The target is an endolysin, a phage enzyme that breaks down bacterial cell walls.

Target sequence: MKLDKNVQRKAFLDMIAYSEGTDNGRQPTKDRGYDVIVGGKLFSDYSKHPGVYVKLNAKLTSSAAGRYQVLEKFAKHYMKQLGLPDFGPASQDKIALQLIRECKALADIDEGRIHEAIHKCRSRWASLPGAGYGQHEQKIEKLIEVFKKAGGVVLD

The site combines a helical face rich in aromatic side chains with neighboring strands and loops. The binder is an 83-residue minibinder.

Starting sequence: DITEKFLEAVVKLATGQADAEAKKYLRKLPKLAKKNPEAADELFSQLAEEYGSRSGPLGIRVEALFNLAEDGDEEAAEELINQ

The predicted pose of the binder on its target:
């Protein structure tokens, strides 16, 4: 069965944004989570990654920002690698798709193997089930529900 | 290969599993960044391509270590390594 790749990929990105807490119906945002800094503050300048460092505890400070909560140093790396002109929504989506591609999960998404895709991507987003980083992990059943509600098709 | 062992050590640091051998490799980063900043940038690029960016403790500690080494703050980098 041949699925619509664009629908599948968009639904998966929506699921990631839910999982990371940037587009979940509770996080204040002016732009579907694309403008969210870790800790909940917003940024408005999409010309670059905001580079705001937020203290998470006595020992750790995070720069996570955007819909998919990418750290500044990694965002700069992918912007250079992908030739991106900014850190706007389209650029953020391309970075997230590149992360998924590196997990070898794009074909799984396109073909409806969403449980497998989530499993493969667990190393890139700490909120995914099985990530094992000691942060809150979403339940697989909820993530599948979000993916389907976003128009995605699950065949595994 | 020293690059491979270094990257493994970075992962161990990020997951809280860095032993004495891993820390030995991690201590090379500030000195490398000072002597050859371009080589340190290349190590980060390899790390990103093999392990990707992460929103959790793994990526945070990796980013912090590389930023401190790039800034030449060897004391802060040592403190991070020994956490």

At the start, binder F44 and A48 in helix 3 lie against target F74 and H77. A binder loop passes target R124, and helix 4 runs from target Y133 to Y53 and K73. All structures and binding effects here are computed predictions, not experimental measurements. Each trial changes the best binder so far, called the incumbent.

Q: Does G59D damage the interface with the target?

A: Yes, binding is predicted to suffer. Binder G59 in helix 4 only grazes target L71 and F74. Aspartate rests on target Y133, but the pose shifts and binder S55 loses its hydrogen bond to the target A126 backbone. There may be too little room for a side chain. The start remains the incumbent.

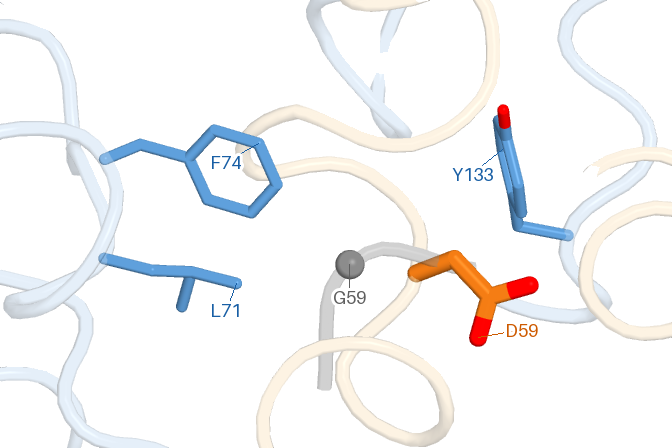
G59D is shown with the old residue in gray, the new one in orange, and target L71, F74 and Y133 in blue. The close-ups each come from a single predicted structure, whose polar contacts are dashed; the text counts only contacts that most of the models share.

Q: Should I expect A48G+G52Q to boost binding?

A: No, expect a steep decline. Binder A48 sits against target F74 and H77, while loop residue G52 brushes target R124. The variant cannot be placed reliably. Losing a methyl group or crowding the loop could be responsible, but the pair does not separate them.

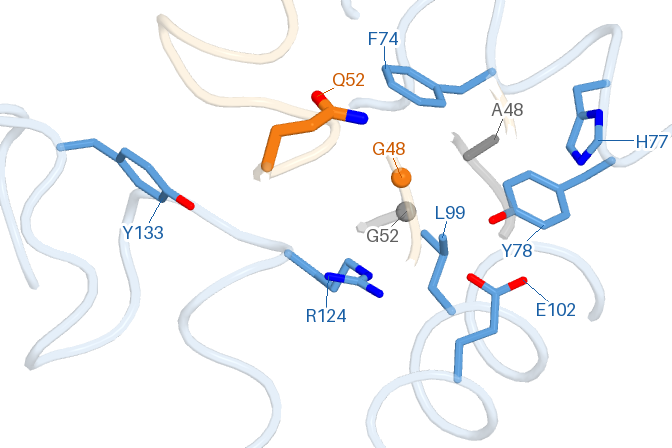
A48G+G52Q is shown with target F74, H77, Y78 and R124.

Q: I need a binder at least as good as the incumbent. Does P57G clear that bar?

A: No, it is predicted to fall short. Binder P57, early in helix 4, rests on target Y133. Glycine hardly reaches it, and the bond from binder S55 to target A126 disappears. Proline probably supplies both nonpolar surface and rigidity.

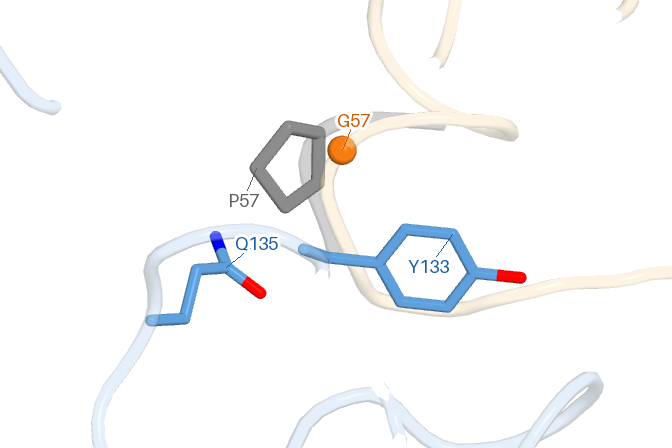
P57G is shown with target Y133 and Q135.

Q: Would S45E+N67D harm the interface?

A: Yes, predicted binding suffers badly. Binder position 45 in helix 3 only skims target H77, before and after. In helix 4, binder N67 hydrogen-bonds to target Y53, whereas aspartate does not. That loss is a plausible cause, though neither change is tested alone.

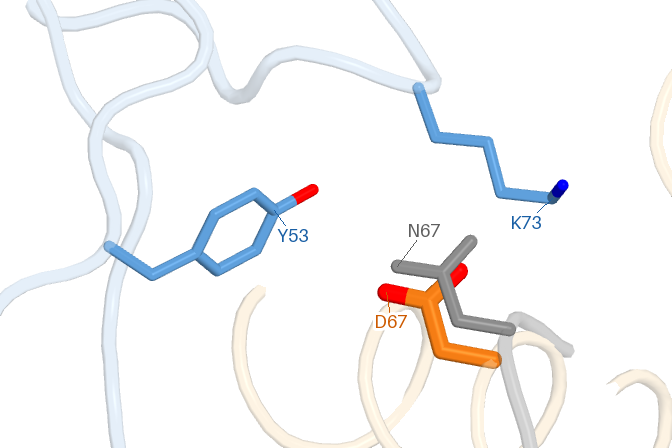
N67D is shown with target Y53 and K73.

Q: Is A48V likely to strengthen binding?

A: Yes, a boost is predicted. Valine keeps alanine's contacts with target F74 and H77 and packs against Y78, where alanine made a backbone hydrogen bond. Binder S53 also settles against target Y78, and binder P57 against target L60. A slightly larger nonpolar group seems to fill this aromatic patch better. The variant becomes the incumbent.

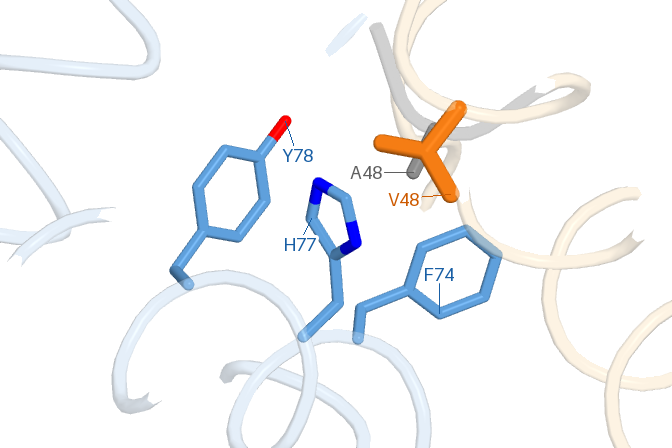
A48V is shown with target F74, H77 and Y78.

Q: Does I60A+A64M at least match the incumbent?

A: Yes, and it is predicted to surpass it. In helix 4, alanine at binder position 60 keeps contact with target S62 and trades target L71 for L60. Binder A64 had no steady partner, but methionine reaches target strand residues L60 and T61. Its long, flexible side chain may explain the gain, though the credit cannot be divided. Both changes carry forward.

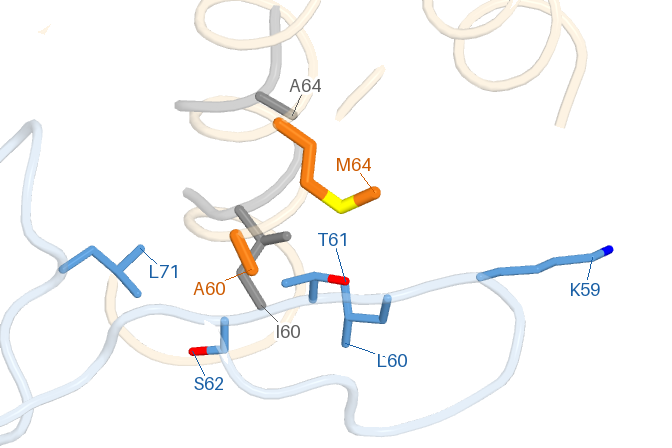
I60A+A64M is shown with target L60, T61, S62 and L71.

Q: Can you tell me whether S53I damages the interface?

A: It does, severely in the prediction. Binder loop residue S53 nestles against target F74, Y78 and L99. Isoleucine manages only a glancing contact with F74, and binder A60 and M64 both leave target L60. The branched side chain is probably too bulky for this niche.

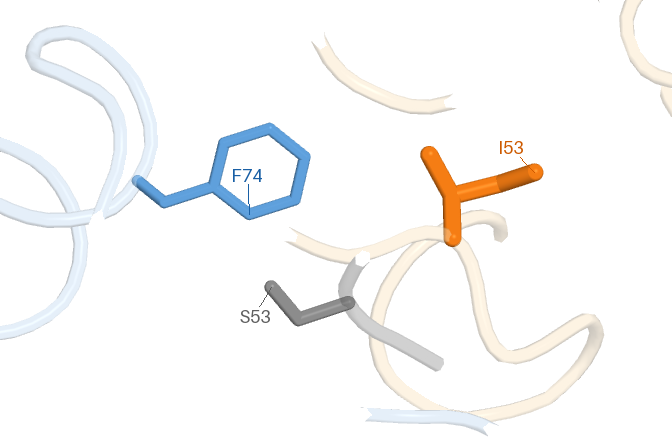
S53I is shown with target F74, the old binder laid onto the new pose.

Q: Should I expect tighter binding from G56I+R61V?

A: No, expect a large decline. Binder G56 in the loop and R61 in helix 4 make only faint contacts, and their replacements add nothing firm. Meanwhile binder S53, P57 and L58 lose their packing with target Y78, L60 and Y133, respectively. Isoleucine may distort the loop, or valine may unsettle the helix.

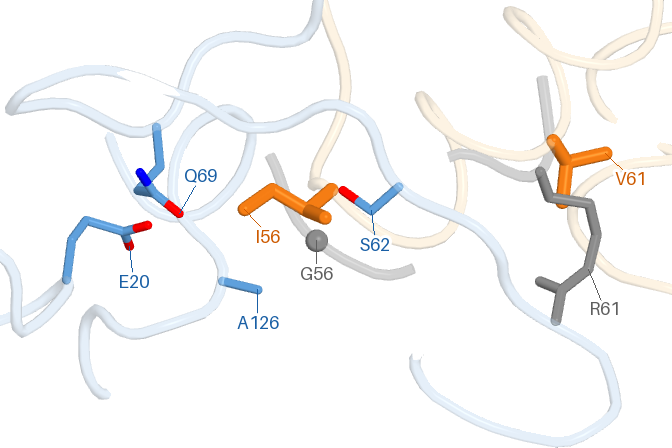
G56I+R61V is shown with target E20, S62, Q69 and A126.

Q: If the incumbent sets the bar, does V48Y+S53V clear it?

A: No, it is predicted to fall far short. Binder V48 and S53 both lean on target F74 and Y78, and with both enlarged, no dependable pose emerges. Overfilling their shared patch is a reasonable guess.

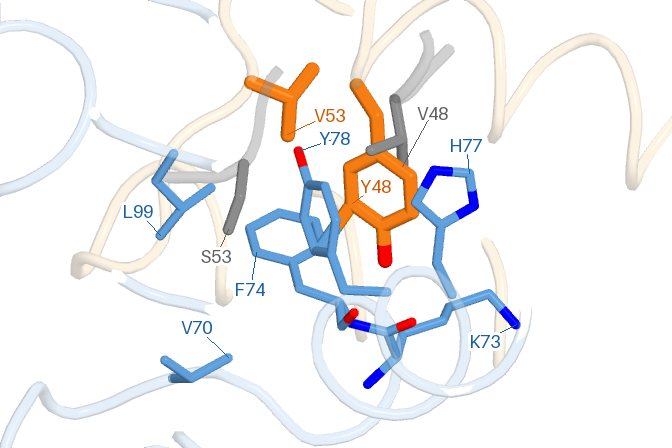
V48Y+S53V is shown with target F74, H77, Y78 and L99.

Q: Does S53P hurt the interface?

A: Yes, binding is expected to suffer. Proline retains serine's contacts with target F74, Y78 and L99 and adds R124, yet binder A60 and M64 lose target L60. A stiffer loop may fit locally while drawing helix 4 away from the strand.

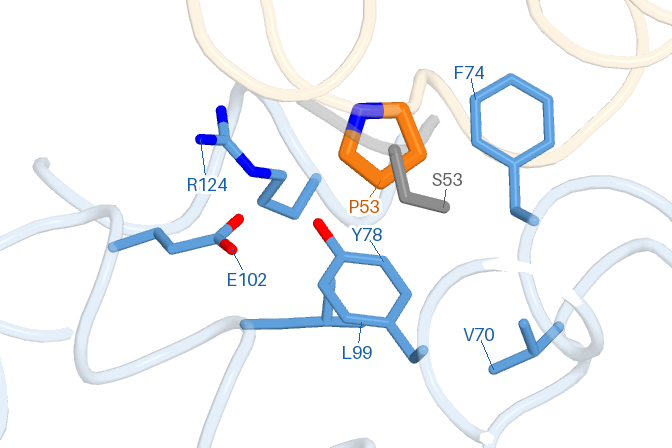
S53P is shown with target F74, Y78, L99 and R124.

Q: Can I expect a boost from E63Q?

A: No, a sharp decline is predicted. Binder E63 in helix 4 hydrogen-bonds to target Y53 and S63 and to the backbone of E72 and K73. Glutamine keeps all but the Y53 bond and removes a like-charge pairing with target E72. The carboxylate, a strong hydrogen-bond acceptor, appears to be worth more than that repulsion costs.

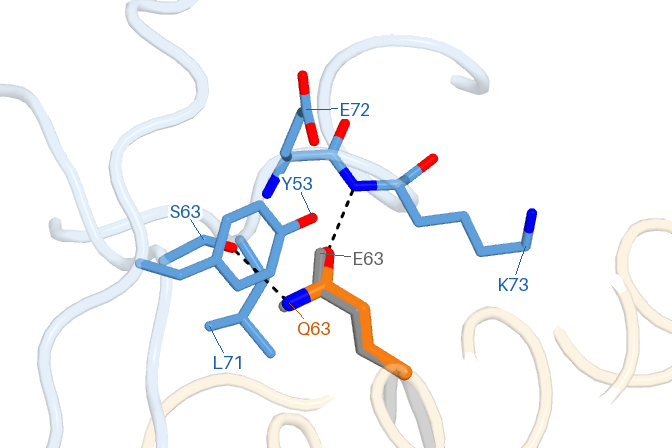
E63Q is shown with target Y53, S63, E72 and K73.

Q: Is the E63L variant at least as good as the incumbent?

A: No, it is predicted to be far worse. Leucine's side chain can make none of glutamate's hydrogen bonds, and the binder finds no convincing placement. This polar part of the target seems poorly suited to a hydrocarbon.

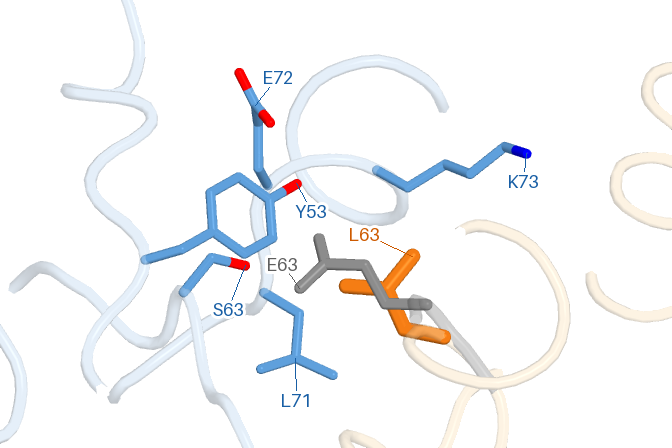
E63L is shown with target Y53, S63, E72 and K73.

Q: Would F44D+V48S damage the interface?

A: Yes, modelled binding suffers greatly. Binder F44 lies against target K73 and F74, and binder V48 against target F74, H77 and Y78. With both made polar, the pose is uncertain, probably because helix 3 loses the nonpolar face that covers those rings.

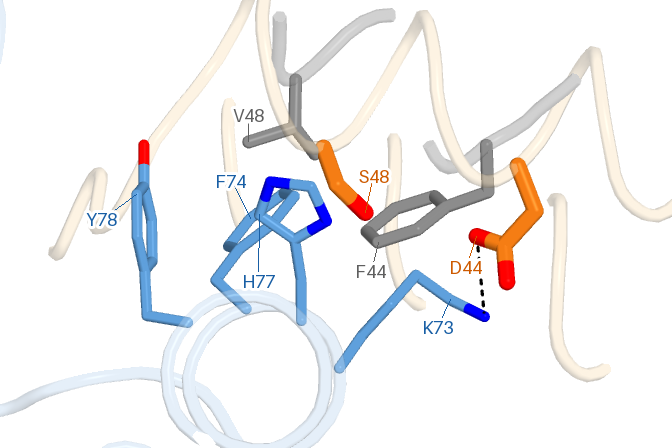
F44D+V48S is shown with target K73, F74, H77 and Y78.

Q: Should I expect R54W+G59V to improve binding?

A: No, expect a large drop. Binder loop residue R54 hydrogen-bonds to the target S123 backbone, and binder G59 lies close to target L71 and F74. The variant has no trustworthy pose. Crowding at position 59 would agree with G59D, though tryptophan may contribute.

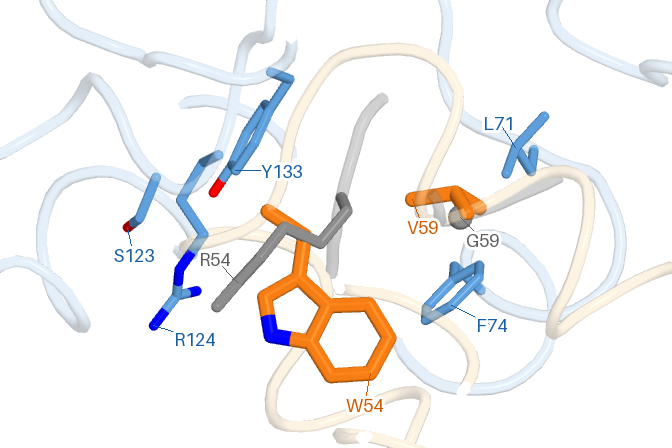
R54W+G59V is laid onto the earlier design's pose, with target L71, F74, S123 and R124.

Q: I need to equal the incumbent or beat it. Does V48N+G59F qualify?

A: No, it is predicted to miss by a wide margin. Asparagine puts a polar amide where binder V48 met the target's aromatic patch, and phenylalanine puts a ring where binder G59 skirted target L71 and F74. Either could explain why no reliable complex is modelled.

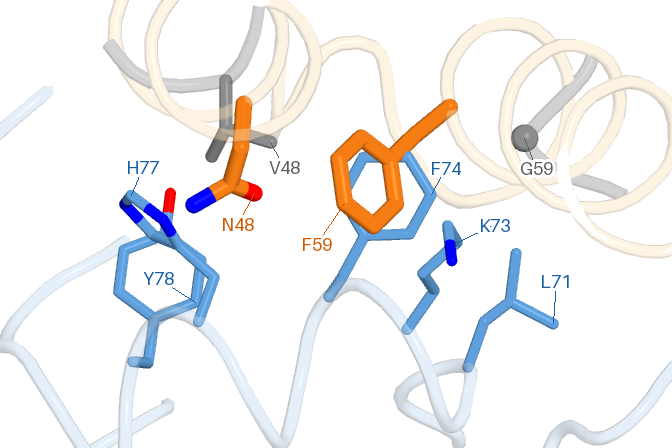
V48N+G59F is laid onto the earlier design's pose, with target L71, F74, H77 and Y78.

Q: Does R54L+A60I harm the interface?

A: No, it is predicted to benefit binding. Leucine at binder position 54 gives up the bond to target S123 and makes little contact, but removes a positive charge beside target R124. Isoleucine, back at binder position 60, keeps target L60 and S62 and adds L71, while binder M64 loses target T61. Less repulsion, fuller packing or both may account for the gain. Both changes carry forward.

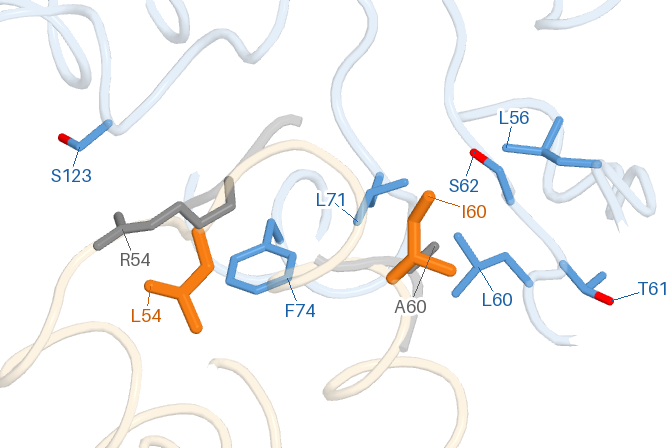
R54L+A60I is shown with target L60, S62, L71, F74 and S123.

Q: Should I expect P57K to boost binding?

A: No, expect a decline. Binder P57 contacts target L60, Y133 and Q135, whereas lysine lies against target A126 and Q135. Binder S53 also loses its hold on target F74 and Y78. As with P57G, the result suggests that proline's rigid ring helps position the adjoining loop. The incumbent stays.

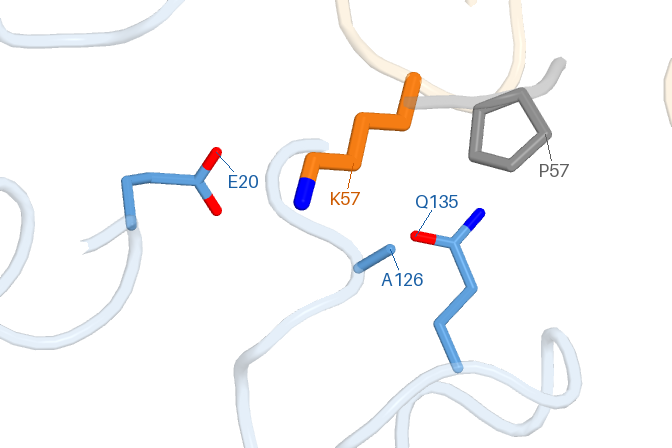
P57K is shown with target E20, A126 and Q135, the old binder laid onto the new pose.

The best design overall comes from the R54L+A60I trial. It differs from the start by A48V+R54L+A64M and is predicted to bind far better, with a confidently modelled interface.

Final sequence: DITEKFLEAVVKLATGQADAEAKKYLRKLPKLAKKNPEAADELFSQLVEEYGSLSGPLGIRVEMLFNLAEDGDEEAAEELINQ

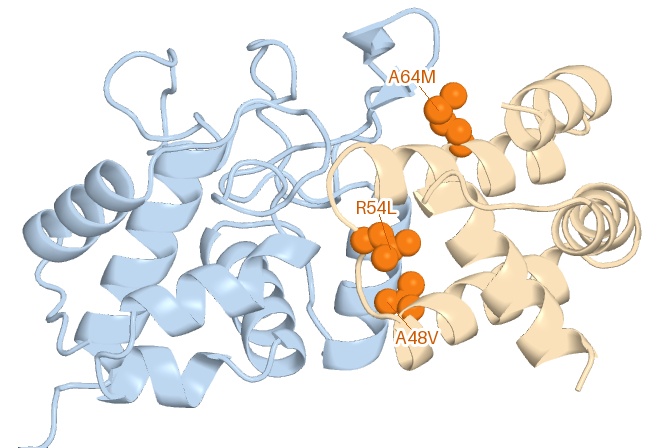
The final complex is shown with the target in pale blue, the binder in pale orange, and the side chains that differ from the start as orange spheres.

Against this target, the predictions favor nonpolar cover for the aromatic patch of F74, H77 and Y78, supplied by binder F44 and a modestly sized valine at 48. Along the target strand at L60 and S62, they favor nonpolar side chains such as binder I60 and M64, although neither is tested alone. The polar anchor is binder E63, for which even glutamine is a poor substitute. Nearby, the best design keeps binder N67 hydrogen-bonded to target Y53 and binder E70 in a salt bridge with target K73.

Around the binder's loop, the predictions favor a small serine at 53, proline at 57 against target Y133, and glycine at 59. Paired changes give weaker support to glycine at 56 and leucine in place of arginine at 54. They argue against adding bulk at 53 or 59, making the helix 3 face polar, and giving up the hydrogen bonds to target Y53.